Scientist: The target is an Nlp family transcriptional regulator from Rhodobacterales: MSVDLQRHELIKFRLRSGGSSFAQVARTEGVLPSSVTVVSQGYRRSHRIQAAIARALGTTAQELFPERYPAKEDDMQK

The starting nanobody, numbered sequentially, is: DVQLVESGGGLVQPGGSLRLSCAASGFTFSTYDMGWFRQAPGKEREFIGAIFVKGGSTFYAVSEKGRFTISRDNSKNTLYLQMNSLRPEDTAVYYCAATKAVLFLPSSIDYWGQGTLVTVSS

Here is the predicted structure of the unmutated complex.
Amino acid sequence: MSVDLQRHELIKFRLRSGGSSFAQVARTEGVLPSSVTVVSQGYRRSHRIQAAIARALGTTAQELFPERYPAKEDDMQK
Amino acid sequence: DVQLVESGGGLVQPGGSLRLSCAASGFTFSTYDMGWFRQAPGKEREFIGAIFVKGGSTFYAVSEKGRFTISRDNSKNTLYLQMNSLRPEDTAVYYCAATKAVLFLPSSIDYWGQGTLVTVSS
Repeated sequence: MSVDLQRHELIKFRLRSGGSSFAQVARTEGVLPSSVTVVSQGYRRSHRIQAAIARALGTTAQELFPERYPAKEDDMQK
Repeated sequence: DVQLVESGGGLVQPGGSLRLSCAASGFTFSTYDMGWFRQAPGKEREFIGAIFVKGGSTFYAVSEKGRFTISRDNSKNTLYLQMNSLRPEDTAVYYCAATKAVLFLPSSIDYWGQGTLVTVSS
């Protein structure tokens, strides 16, 4: 489990700078705000929520959370 | 060719101050978010802070307690880091970074400087 509170705070800052927020992402996805927060921090993994955060920032989940999307070599294991 | 060249590093006593500069060339400086990272020996590269094009706003790492100030001068294509109240744990190579990516993350940096060494020691 990889917790990154510095990235979490940067994500929070950039969302608010663009007129959004974790609460707005949560409303759009129909999830609790706390679910978005813990996924952003790294206490929980959710591609759906990671993608929703990325969409609100105009980027991809892989760009925001590269450690949560392993390299192709790892995918070659059955 | 894109270049980011840091300068102003050196040896400084604890409690001292130092101003780092990062001279940029080869790209339209005013359109890039700019920031600073550092790397101490045997440690991972650590984010210090960034200054964003939109609104001219600054964001500092949670661990920074107001000792560092980031500024930029678009007329000189130069980014600055003012460091005050320096401590031995600030000893590191300091890197300038530039990006057009949405977040200022190491994996998203378009251009890195070569680094300037800051040593804080008695």

All structures and outcomes here are computed predictions, not assay results.

Binder A101, in CDR3, has no steady target contact. Is A101K neutral for binding?

Colleague: No, it's predicted to be beneficial, and this mutant becomes the incumbent. K101 packs against target E63, which also gains a backbone hydrogen bond from binder V102. Opposite charges may help settle the loop.

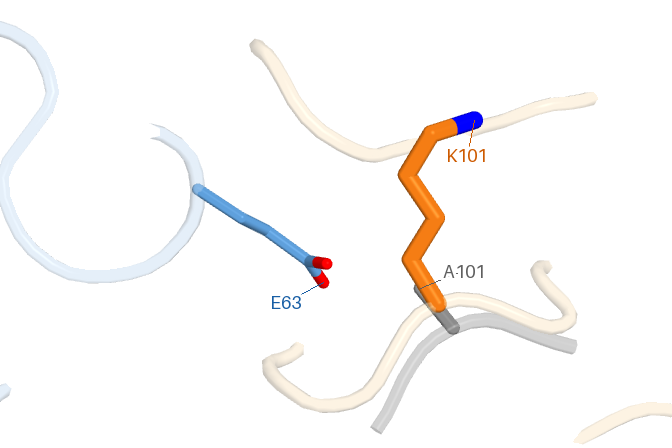
A101K beside target E63, with the old side chain gray, the new orange and target residues blue. Dashes in these pictures mark polar contacts in a single prediction; only those that persist from model to model count as bonds in the text.

Scientist: Binder L103 rests against target R7, L10, I11 and L64. Does L103D hurt or help?

Colleague: It hurts badly in the prediction, and no reliable pose emerges. A carboxylate probably suits this largely greasy patch poorly.

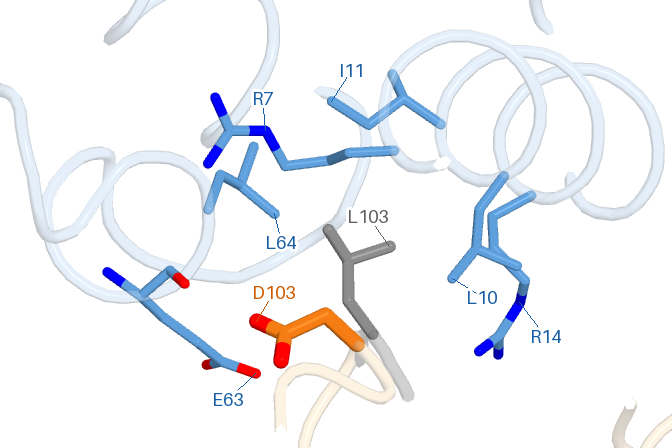
L103D laid onto the earlier pose, near target R7, L10, I11 and L64.

Scientist: Binder S108 grazes target E63. Is the S108W mutant going to bind worse?

Colleague: Yes, worse, as modelled. Tryptophan covers target E63, L64 and P66, but binder K101 loses E63, and binder F52 and V62 lose target L10 and Q6. Accommodating the ring may shift the nanobody.

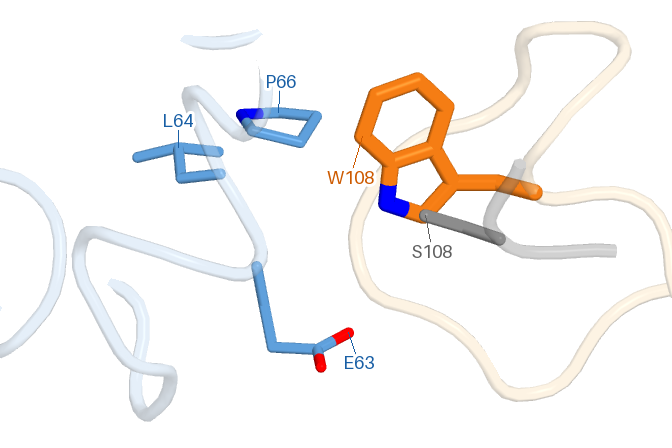
S108W with target E63, L64 and P66.

Scientist: In CDR2, T58 brushes target F13, while F59 lies against target E9, L10 and F13. Binder L103 occupies its greasy patch, and L105 meets target R7. Would T58V, F59Y, L103F and L105D together beat the incumbent?

Colleague: Probably not; predicted binding falls far short. Without a dependable pose, no single swap can be blamed, though phenylalanine may crowd the leucine's site.

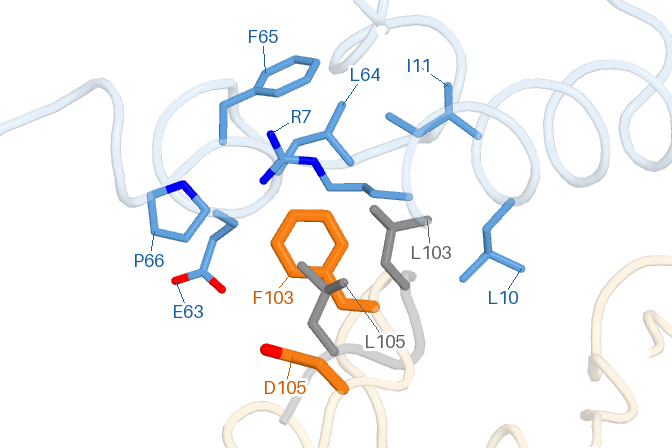
L103F and L105D with target R7, L10, I11 and L64.

Scientist: Binder K101 contacts target E63. V102 hydrogen-bonds through its backbone to target R14 and E63 and touches L57 and T59. Does K101S with V102F bring stronger binding?

Colleague: No, computed binding weakens sharply. Serine hardly reaches E63, while phenylalanine leans on R14 and L57 but loses T59 and the E63 bond. Releasing E63 at both positions may be the cost.

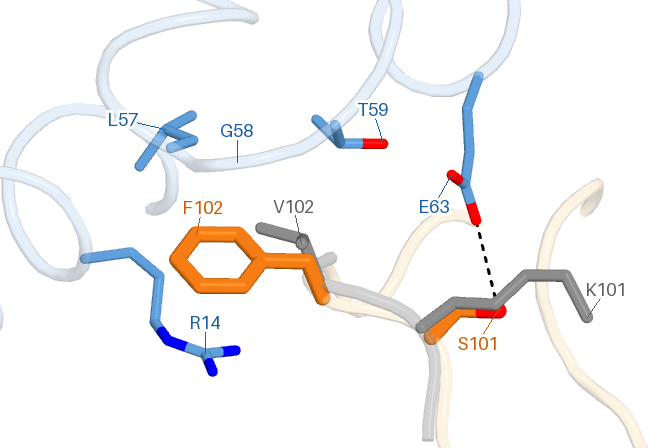
K101S and V102F with target R14, L57, T59 and E63.

Scientist: Could T58L, K101Y, V102P and S108H cost some grip? The first sits by target F13, and the others all border target E63.

Colleague: Yes, the modelled grip loosens. H108 bonds to E63's backbone, but Y101 only skims that residue, and binder V62 loses target Q6. P102 loses the E63 bond, plausibly because proline has no backbone NH.

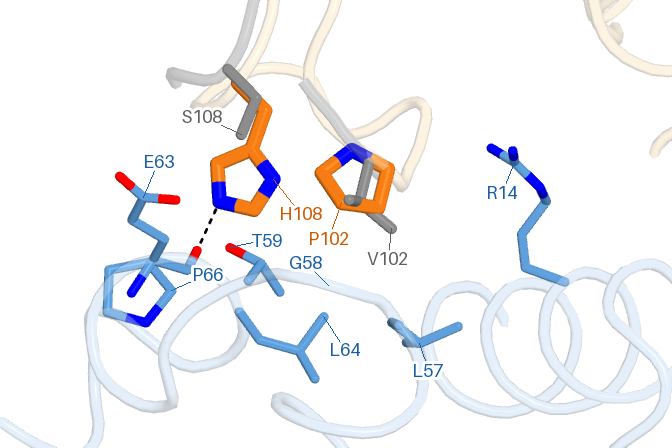
V102P and S108H with target R14, L57, T59 and E63.

Scientist: Is V102F alone neutral, replacing the valine against target L57 and T59?

Colleague: No, it's predicted to be detrimental. T59 and the E63 bond go again, suggesting the rigid ring fits awkwardly. The loss is smaller than with K101S included, which supports keeping the lysine.

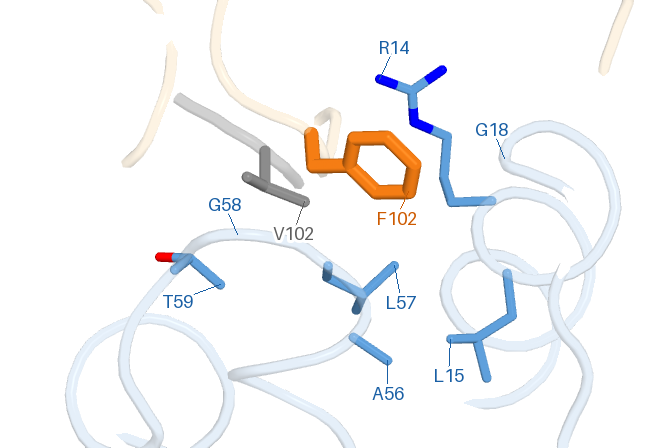
V102F with target R14, L57 and T59.

Scientist: Binder F52 sits against target L10, F13 and R14, F59 shares L10 and F13, and K101 and V102 hold target E63. Do F52Y, F59K, K101N and V102E together hurt or help?

Colleague: They hurt predicted binding greatly, leaving no trustworthy pose. Making several hydrophobic contacts polar or charged is a likely cause, but the effects can't be separated.

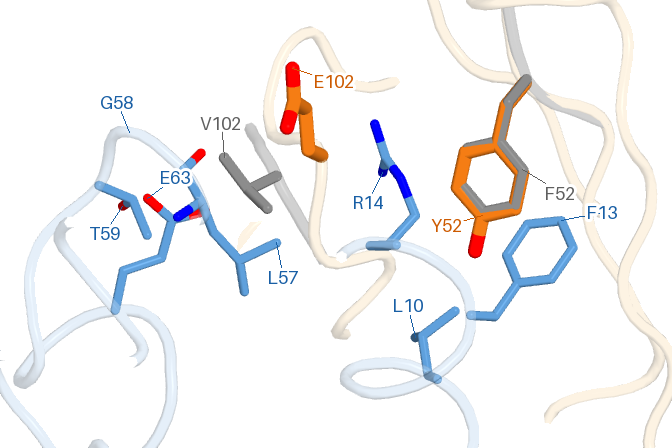
V102E and F52Y laid onto the earlier pose, near target F13, R14, L57 and E63.

Scientist: Binder F59 spans target E9, L10 and F13. Is the F59I mutant going to bind worse?

Colleague: Yes, that's the prediction. Isoleucine keeps L10 and F13 but misses E9, and binder F52 slips off L10. The ring's breadth seems to matter beyond its hydrophobicity.

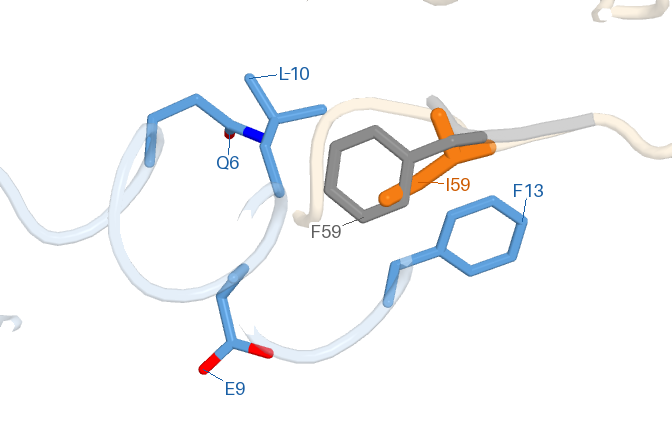
F59I with target E9, L10 and F13.

Scientist: F52Q replaces the ring against target L10, F13 and R14. If built, would it beat the incumbent?

Colleague: Probably not; it's expected to fall far short. Glutamine keeps F13 and R14 and hydrogen-bonds to target R14 and S17, but loses L10, while binder V62 loses target Q6. The new bonds apparently can't replace aromatic packing.

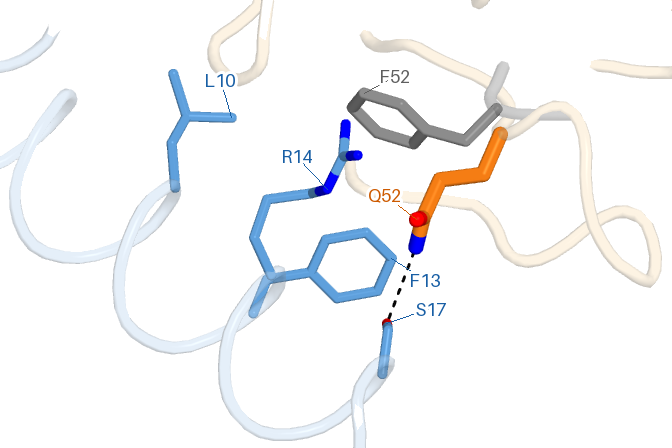
F52Q with target L10, F13, R14 and S17.

Scientist: Binder F52, F59 and L103 all press on target L10, which F104 only brushes. Do F52N, F59L, L103I and F104L bring stronger binding?

Colleague: No, computed binding weakens greatly, and the pose is uncertain. Removing both CDR2 rings is a plausible cause, given the single swaps there.

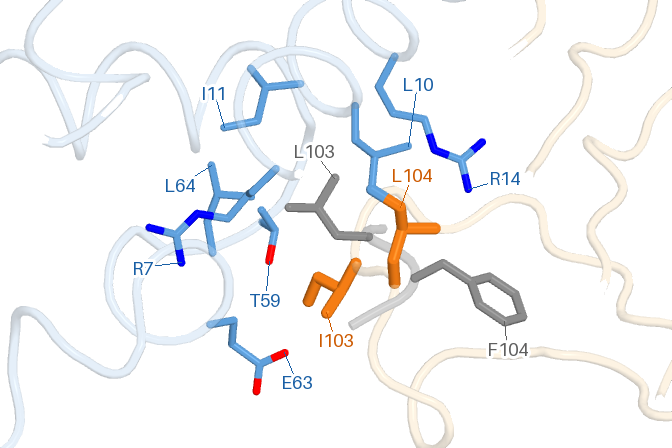
L103I and F104L with target R7, L10, I11 and L64.

Scientist: Binder S57 lightly touches target F13 and S17, and V102 adjoins target L57 and T59. Could S57V with V102Q cost some grip?

Colleague: Yes, the predicted grip loosens drastically, with no convincing pose. A polar amide may suit L57 poorly, though S57V could contribute.

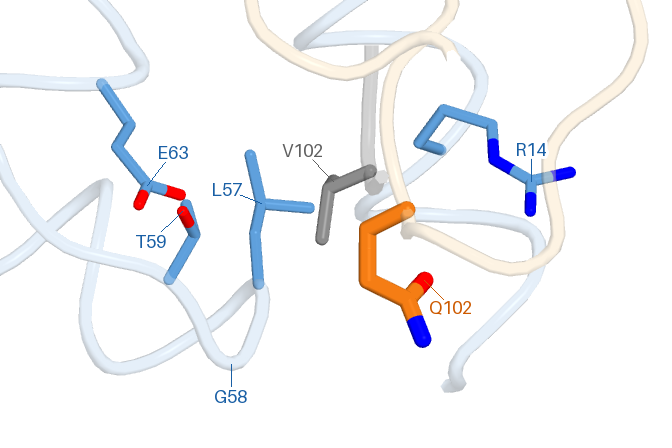
V102Q with target R14, L57 and T59.

Scientist: Binder S57 and T58 skim target F13, K101 meets target E63, and L103 nestles among target R7, L10, I11 and L64. Are S57V, T58Y, K101H and L103N neutral together?

Colleague: No, they're predicted to be highly detrimental, and no clear placement emerges. As with L103D, polarity in the greasy patch is suspect, although it isn't isolated here.

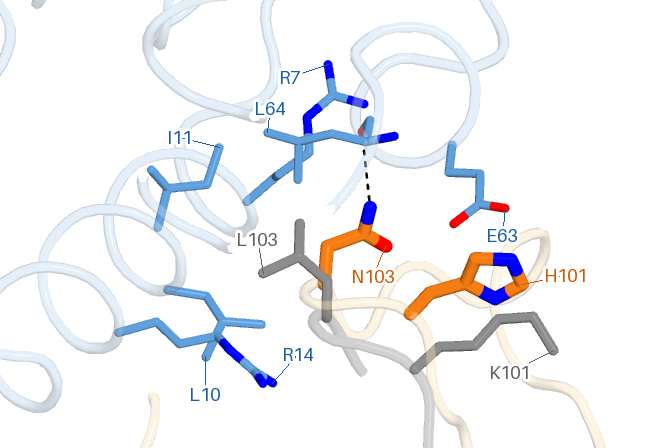
L103N and K101H with target L10, I11, E63 and L64.

Scientist: Binder S107 just reaches target P66. Does S107Y hurt or help?

Colleague: It helps predicted binding, and joins A101K in the incumbent. Tyrosine lies against target L64 and P66 and hydrogen-bonds to target R7 and the L64 backbone. Its ring and hydroxyl probably suit a site offering both packing and polar partners. Binder L105 gains target L10, while F52 loses it.

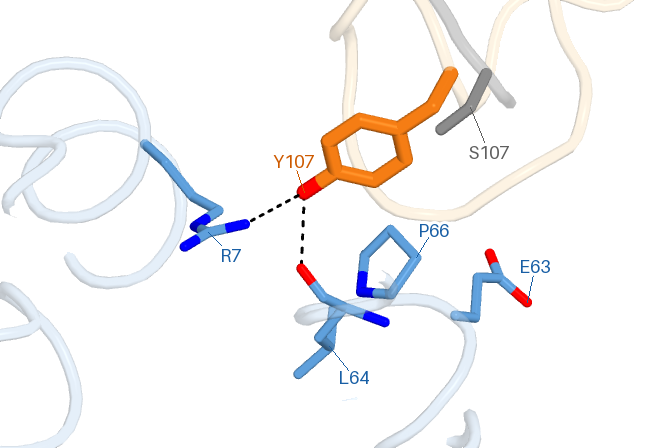
S107Y with target R7, L64 and P66.

Scientist: Binder G55 has no stable contact, and F104 grazes target L10. Is a mutant with G55D and F104M going to bind worse?

Colleague: No, better, as modelled, so both are kept. D55 only brushes target S17, and M104 still just grazes L10. These contacts don't explain the gain.

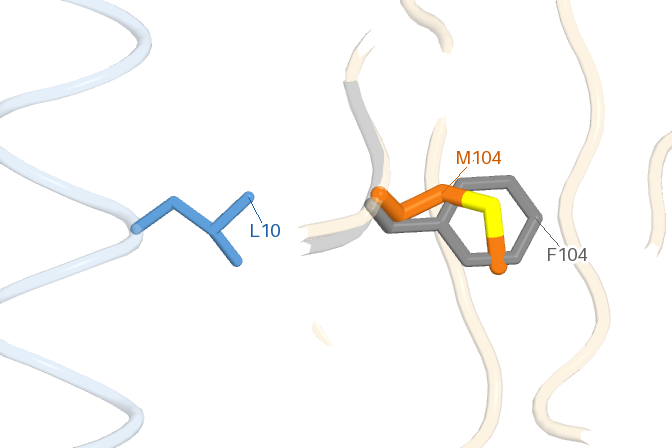
F104M with target L10.

Scientist: Binder T31 and I109 lack steady contacts, V102 touches target L57 and T59, and L105 touches target R7 and L10. Would T31S, V102M, L105V and I109V beat the incumbent?

Colleague: Most likely, yes; predicted binding improves, and all four carry forward. M102 keeps its predecessor's contacts, including both backbone bonds, and adds packing against target R14 and L64. V105 makes only faint contact, and S31 and V109 stay clear. Flexible methionine may fit where phenylalanine couldn't, but it can't be credited alone.

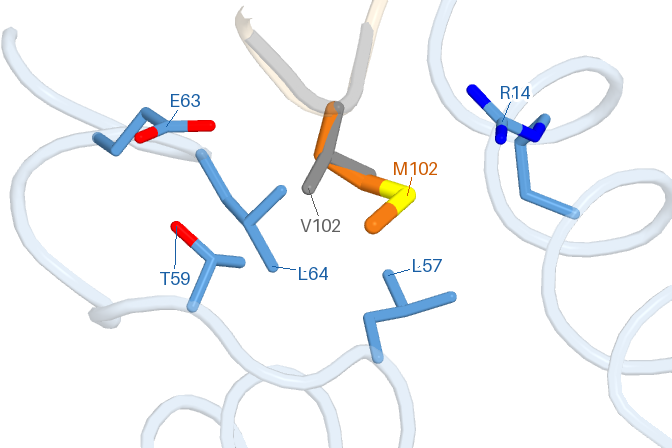
V102M with target R14, L57, T59, E63 and L64.

Scientist: Binder D55 now hydrogen-bonds to target S17, K101 and M102 hold target E63, and Y107 engages target R7, L64 and P66. Do D55G, K101R, M102V and Y107S bring stronger binding?

Colleague: No, computed binding weakens sharply. R101 still meets E63, but G55 loses S17, V102 loses the E63 bond and some packing, and S107 merely brushes P66. Those combined losses probably explain the drop, leaving arginine's own effect unclear.

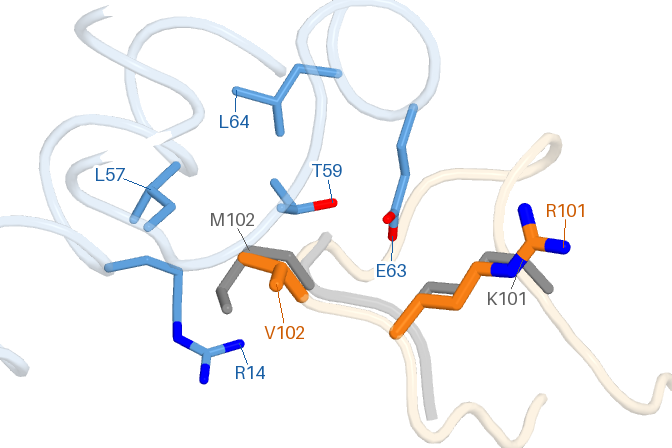
M102V and K101R with target R14, L57, E63 and L64.

Scientist: Which design is best overall?

Colleague: The incumbent, carrying T31S, G55D, A101K, V102M, F104M, L105V, S107Y and I109V. It has a confidently modelled interface and is predicted to bind far better than the start: DVQLVESGGGLVQPGGSLRLSCAASGFTFSSYDMGWFRQAPGKEREFIGAIFVKDGSTFYAVSEKGRFTISRDNSKNTLYLQMNSLRPEDTAVYYCAATKKMLMVPYSVDYWGQGTLVTVSS

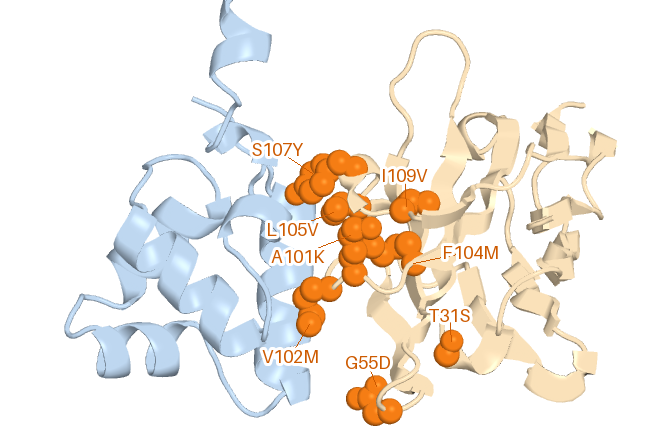
The final complex, with the target pale blue, the binder pale orange and changed side chains as orange spheres.

Scientist: What does this target want from a binder?

Colleague: The predictions favor phenylalanines at binder positions 52 and 59 against the target helix bearing L10, F13 and R14, and leucine at 103 among target R7, L10, I11 and L64. Binder D33 forms a salt bridge with target R14, though no swap tests it.

They also favor lysine at 101 beside target E63, and tyrosine at 107 bridging target R7, L64 and P66. Position 102 seems to want a nonaromatic hydrophobic residue, such as methionine, that preserves the backbone bonds to target R14 and E63.

They argue against removing the CDR2 rings, putting charge at 103, or adding bulky rings at 102 or 108. Extra contacts at one position can come with weaker predicted binding when established ones are lost.